# A nanobody against a polymerase beta nucleotidyltransferase domain-containing protein

The target was a polymerase beta nucleotidyltransferase domain-containing protein from Synechococcales.

Target sequence: MLVSPAQRRIWRQRRHEAIALAQARERAARRLAAQAASRLRQGWPGIEGVWLFGSVAEGRTQSSSDMDLAVAGLPPEALLTARAELDNLAAARQAPFIPIDLVCLESLPPHWQQRIRERAIVL

Starting nanobody, numbered sequentially along the chain: EVQLVESGGGLVQPGGSLTLSCAASGFTFSDYSVAWYRQAPGKKRELVAFINTGGSTTYMDSVKGRFTISRDNAKNSVYLQMNSLRAEDTAVYYCAAGRTGQFPPSWGQGTLVTVSS

All structures and changes in binding described here were predicted by computation, and none was measured.

## CDR3 along the target helix

The first variant carried Pro104Ser in the binder's CDR3, where the proline had no consistent contact with the target. Predicted affinity improved, and this variant became the parent, the design on which further substitutions were made. Ser104 only grazed target Thr81, but its neighbors shifted. The backbone hydrogen bond to Thr81 passed from binder Gln102 to Phe103, which left target Ala78, and binder Pro105 settled against Thr81. Binder Thr100 moved its packing from target Glu85 to Asn88. Removing the proline's constraint probably let the loop fit the helix better.

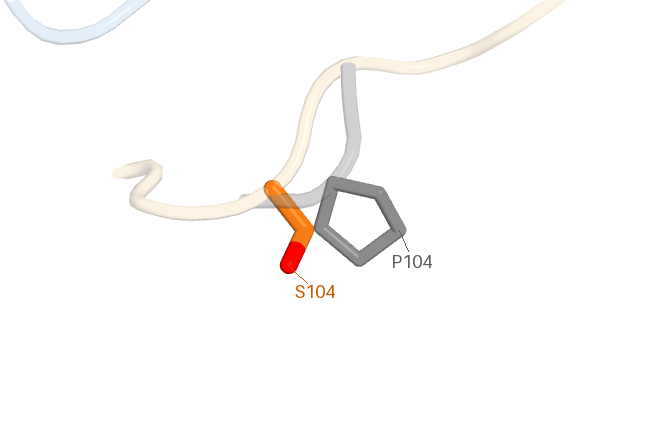
Pro104Ser, with the old side chain gray and the new one orange; target residues, blue in close-ups, are too distant to appear here. Each close-up shows one of several predicted models, with close polar atoms joined by dashes; the discussion ignores those that don't recur across predictions.

Thr100Val replaced a CDR3 threonine that hydrogen-bonded to target Glu85 and lay against Asn88. The substitution left predicted affinity about the same and was not kept. Valine, similar in shape but without a hydroxyl, retained the Asn88 contact and lost the hydrogen bond, which suggested that threonine gained little from that bond.

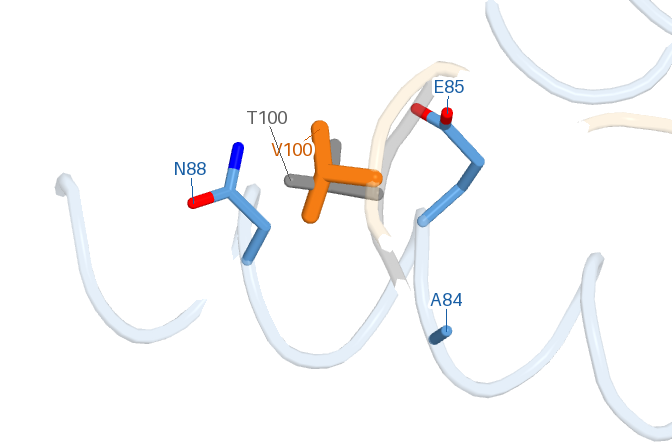
Thr100Val beside target Ala84, Glu85 and Asn88.

Gly98Ala added a methyl group to a CDR3 residue that lightly touched target Leu80, Thr81 and Ala84. Computed affinity turned out lower, so the glycine stayed. Ala98 packed against Leu80, but the added bulk may have hindered the loop's close approach to the helix.

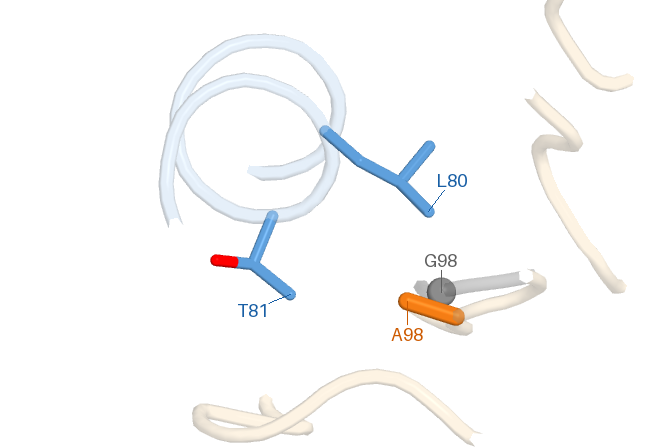
Gly98Ala with target Leu80 and Thr81.

Gly101Ala altered another CDR3 glycine, whose backbone hydrogen-bonded to target Glu85. Modelled affinity was reduced, and the parent was retained. The bond survived, so the contacts did not explain the loss. Glycine can adopt backbone angles that are costly for other residues, and the loop may have needed that freedom.

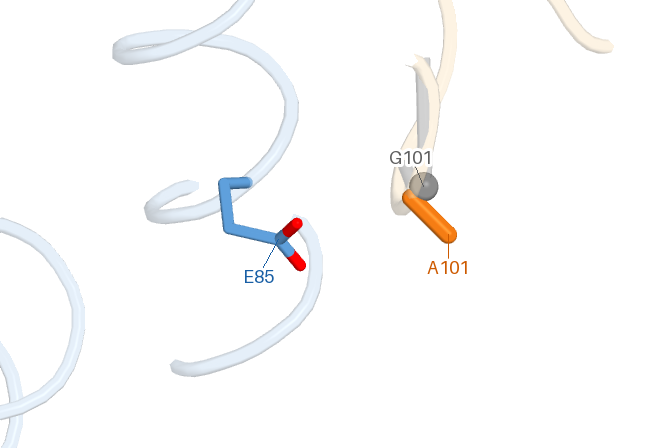
Gly101Ala next to target Glu85.

At the base of CDR3, Ala96Trp replaced an alanine that just reached target Leu80. The substitution severely compromised predicted affinity and was dropped. No reliable bound arrangement emerged, plausibly because an indole ring could not fit in the space beside Leu80.

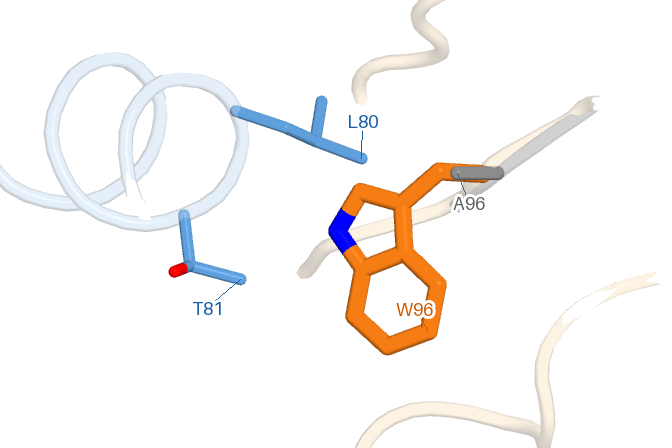
Ala96Trp, overlaid on the parent's pose, with target Leu80 and Thr81.

Phe103Tyr added a hydroxyl to a CDR3 residue that rested on target Gly43 and Trp44 and bonded through its backbone to Thr81. Predicted affinity turned out higher, and the variant became the parent. Tyr103 kept the Thr81 bond and the packing on Trp44, though not on Gly43, and its backbone now also bonded to Trp44. Binder Gln102 gained contact with target Thr81, as did binder Pro105 with target Glu77. The benefit may have come from a better-seated backbone bridging the target's helix and its Trp44 loop.

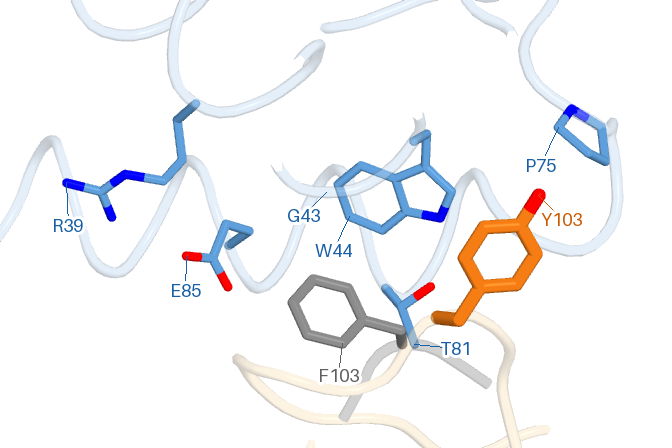
Phe103Tyr among target residues including Gly43, Trp44, Pro75 and Thr81.

Pro105Ala removed a CDR3 ring that lay against target Glu77, Leu80 and Thr81. Computed affinity was greatly reduced, and the proline stayed. The variant could not be placed on the target with confidence. This proline probably supplied both a compact packing surface and a useful restraint on the backbone.

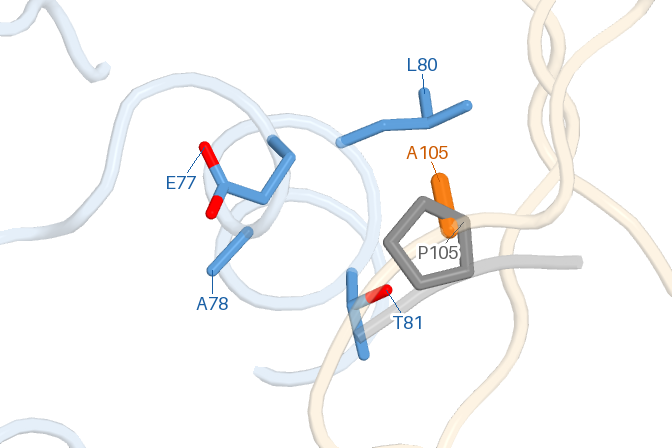
Pro105Ala with target Glu77, Ala78, Leu80 and Thr81.

Thr100Ser took a methyl group from the CDR3 threonine, which in this parent packed against target Glu85 and Asn88 without hydrogen-bonding to them. The substitution boosted predicted affinity and was carried forward. Ser100 kept that packing and hydrogen-bonded to both residues, although binder Gln102 lost its contact with target Thr81. The smaller, unbranched side chain was probably freer to orient its hydroxyl toward these polar partners.

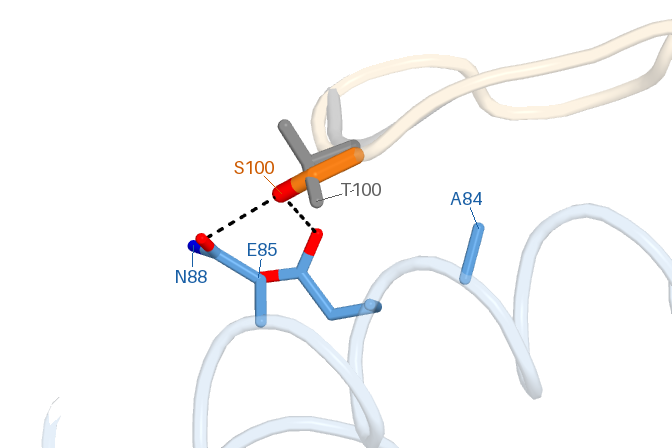
Thr100Ser beside target Ala84, Glu85 and Asn88.

Ser100Leu exchanged that serine, with its bonds to target Glu85 and Asn88, for a larger hydrocarbon side chain. Modelled affinity turned out far lower, and serine was retained. No dependable complex was predicted. Because valine had matched threonine here, leucine's size was a likelier cause than its nonpolar character alone.

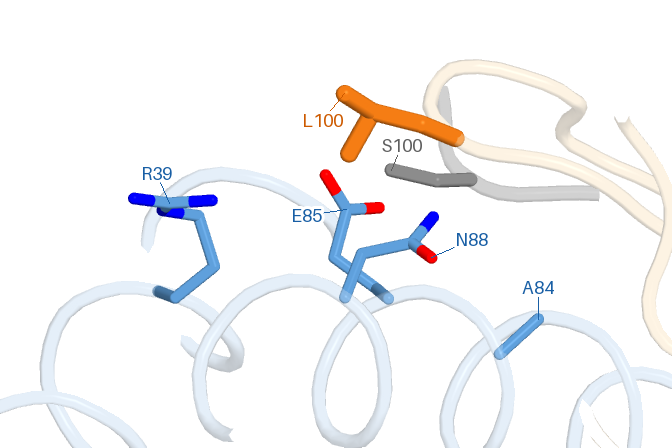
Ser100Leu with target Arg39, Ala84, Glu85 and Asn88.

Arg99Lys changed a CDR3 residue in marginal contact with target Thr81 and Ala84. Predicted affinity was essentially unchanged, and the parent kept its arginine. Lysine preserved the positive charge and the same faint contacts, suggesting that the guanidinium group had no special role.

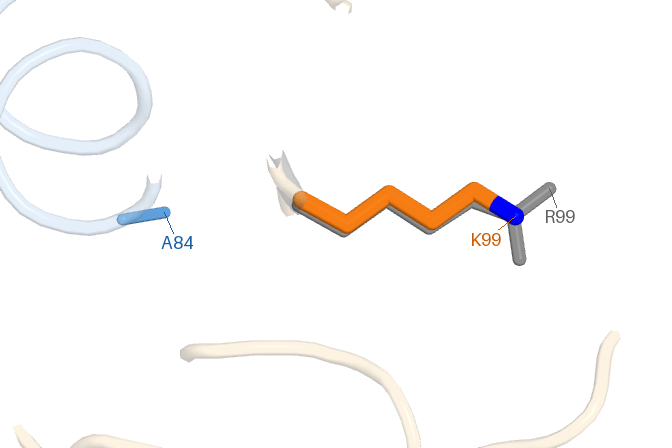
Arg99Lys near target Ala84.

## CDR1 and target Leu80

Ser33Leu enlarged a CDR1 residue that brushed target Leu80 and Ala84. The substitution sharply weakened predicted binding and was set aside. Leu33 packed against target Leu80, Arg83 and Ala84, and binder Gln102 regained target Thr81. In the binder's framework, however, Tyr37 lost its packing and hydrogen bond with Leu80, and Leu47 lost contact with target Leu79. The leucine seemed to make its own contacts by wedging the helix away from the framework.

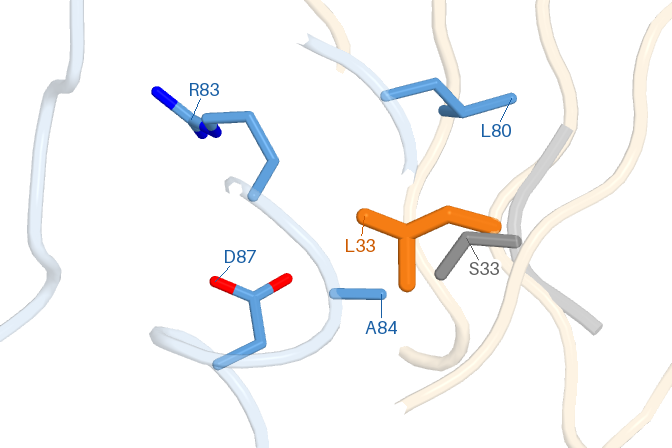
Ser33Leu with target Leu80, Arg83, Ala84 and Asp87.

Ala35Val introduced a branched side chain where a CDR1 alanine sat against target Leu80. Computed affinity turned out much lower, so the alanine remained. The variant had no well-defined binding mode. A methyl group probably filled the available space, leaving too little room for valine and Leu80 together.

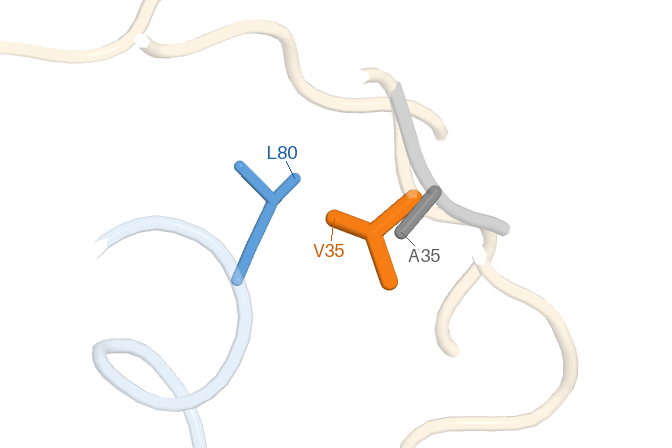
Ala35Val, superimposed on the parent's pose, with target Leu80.

## The hydrogen bonds of CDR3

Ser100Lys put a long, positively charged side chain in place of the serine bonded to target Glu85 and Asn88. Predicted affinity fell steeply, and the parent stood. Although lysine could in principle pair with Glu85, no convincing complex formed. As with leucine, the site appeared too confined for the longer side chain.

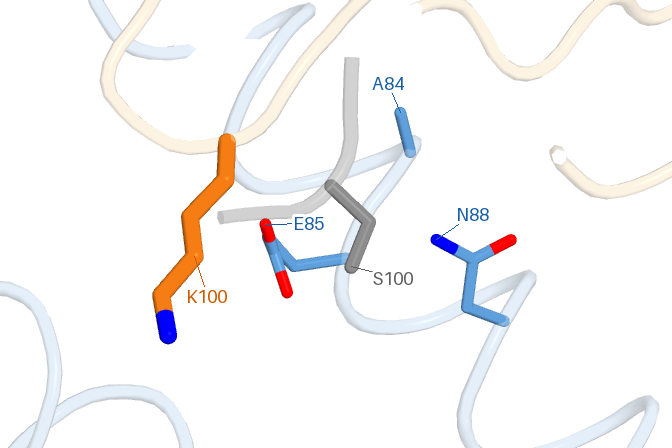
Ser100Lys beside target Ala84, Glu85 and Asn88.

Tyr103Thr removed the aromatic ring of a residue that packed against target Trp44 and bonded through its backbone to Trp44 and Thr81. The substitution largely spared modelled affinity but was not adopted. Thr103 lost the packing and kept the backbone bonds. Tyrosine and threonine thus shared a bond to Trp44 that phenylalanine had lacked, supporting the inference that backbone placement mattered more than the ring.

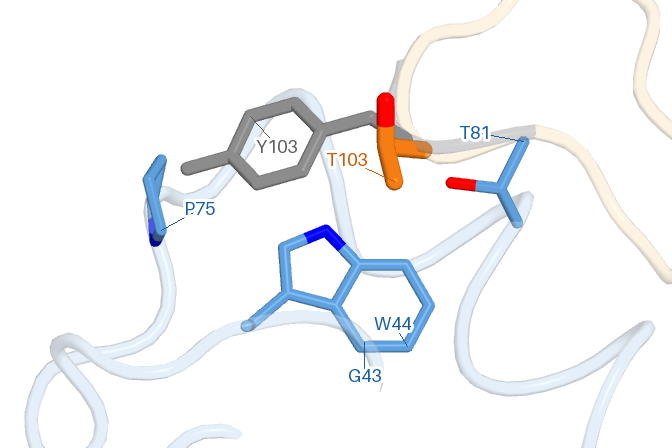
Tyr103Thr with target Gly43, Trp44, Pro75 and Thr81.

## CDR2 and CDR3 around target Leu80, Thr81 and Arg83

In CDR2, Phe50Ile replaced a ring that lay across target Leu80 and Arg83. Predicted affinity turned out lower, and phenylalanine was kept. Ile50 still touched both residues, while binder Thr58 gained a hydrogen bond to Arg83 and binder Gln102 met target Thr81. Yet framework Tyr37 and Leu47 both lost their packing on Leu80. Isoleucine branches close to the backbone, and this shape may have disturbed the seating of Leu80.

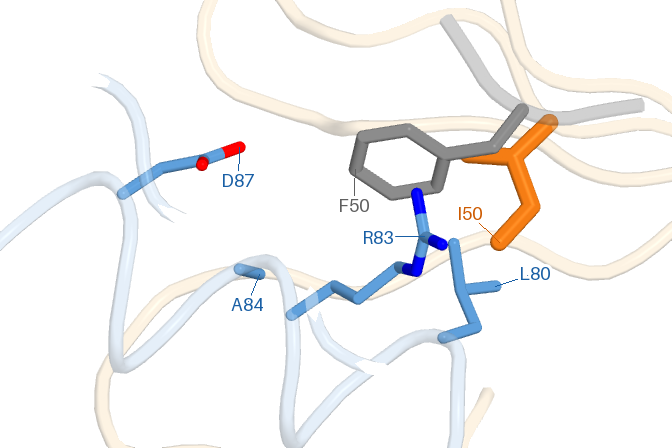
Phe50Ile with target Leu80, Arg83, Ala84 and Asp87.

Pro105Arg changed the CDR3 proline, which in this parent rested on target Thr81. Computed affinity was drastically reduced, and the variant was discarded. Its position on the target was uncertain, despite the possible attraction to nearby target Glu77. With both small alanine and long arginine faring poorly, the proline's ring and rigidity seemed to be what counted.

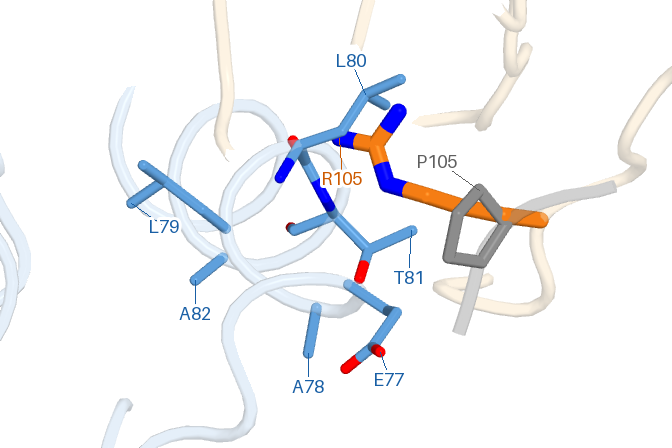
Pro105Arg, overlaid on the parent's pose, with target residues Glu77 through Ala82.

Phe50Asn placed a small polar amide where the CDR2 ring contacted target Leu80 and Arg83. The substitution had little effect on predicted affinity, and the parent remained as it was. Asn50 still packed against Leu80 and now hydrogen-bonded to Arg83, with no framework contacts lost. Arginine offers both a surface for packing and hydrogen-bond donors, so the polar interaction probably compensated for the ring.

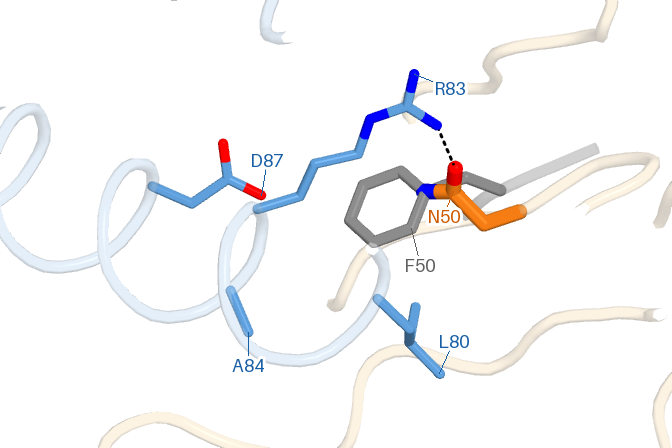
Phe50Asn beside target Leu80, Arg83, Ala84 and Asp87.

Thr58Ile made a CDR2 residue that leaned on target Arg83 larger and nonpolar. Modelled affinity turned out about the same, and the substitution was not carried forward. Ile58 maintained the contact, implying that this position needed no hydroxyl.

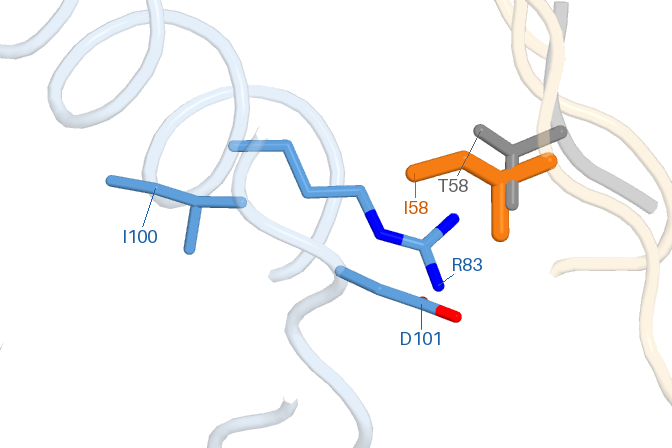
Thr58Ile with the target's Arg83, Ile100 and Asp101.

Phe50Val replaced the CDR2 ring on target Leu80 and Arg83 with a short, branched side chain. Predicted affinity was greatly reduced, and the variant was dropped. Val50 touched Leu80 but no longer reached Arg83. Binder Tyr37 and Leu47 lost their packing on Leu80, and Tyr37 also lost its bond to that residue's backbone. Valine appeared to share isoleucine's disruptive branching while lacking the hold on Arg83 that phenylalanine, isoleucine and asparagine each provided.

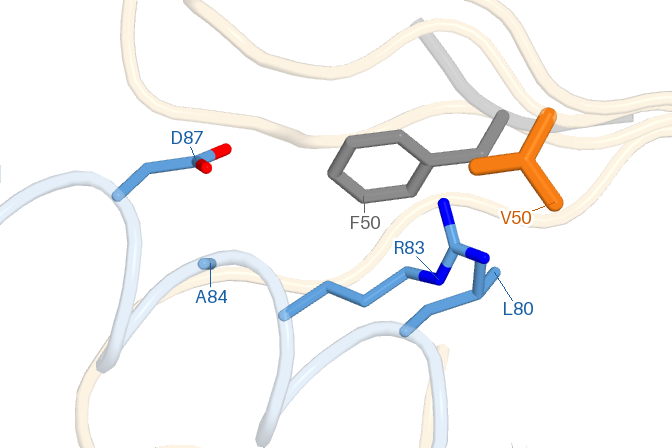
Phe50Val with target Leu80, Arg83, Ala84 and Asp87.

## The interface as a whole

The best design of the series combined Thr100Ser, Phe103Tyr and Pro104Ser. It was predicted to bind far better than the starting nanobody, and its interface was modelled with confidence.

Final sequence: EVQLVESGGGLVQPGGSLTLSCAASGFTFSDYSVAWYRQAPGKKRELVAFINTGGSTTYMDSVKGRFTISRDNAKNSVYLQMNSLRAEDTAVYYCAAGRSGQYSPSWGQGTLVTVSS

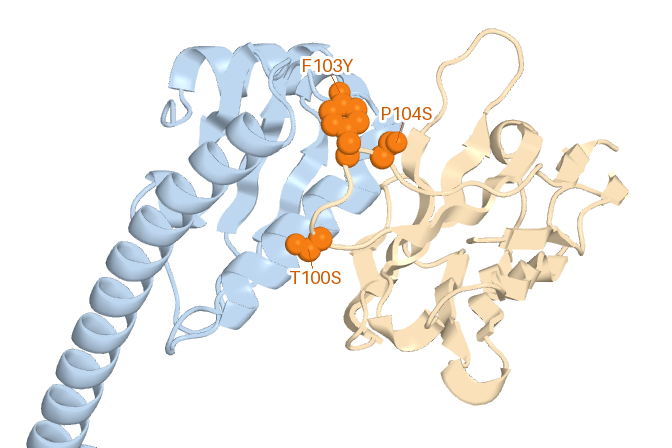
The final complex, with the target pale blue, the binder pale orange and the side chains changed by Thr100Ser, Phe103Tyr and Pro104Ser as orange spheres.

The predictions favored a binder that cradled target Leu80 with Ala35, Tyr37, Leu47 and Phe50, with Tyr37 also bonding to the target backbone at Pro76, Glu77 and Leu80. Binder Trp107 against target Glu77 and binder Asn52 bonded to target Asp87 flanked this core, though neither was varied. Binder position 50 did best with phenylalanine or asparagine, which engaged target Arg83 while leaving the framework's grip on Leu80 intact.

In CDR3, the predictions favored a small serine at 100 for target Glu85 and Asn88, glycine at 98 and 101, serine over proline at 104, and proline at 105 against target Thr81. Position 103 accepted tyrosine or threonine, with its backbone bonded to target Trp44 and Thr81. Lysine at 99 and, in CDR2, isoleucine at 58 were tolerated without benefit.

The binder changes to avoid, by these predictions, were added bulk at 33, 35, 96 or 98, long side chains at 100, isoleucine or valine at 50, and loss of Gly101 or Pro105. Extra contacts did not raise predicted affinity when they came at the expense of the framework's packing around target Leu80.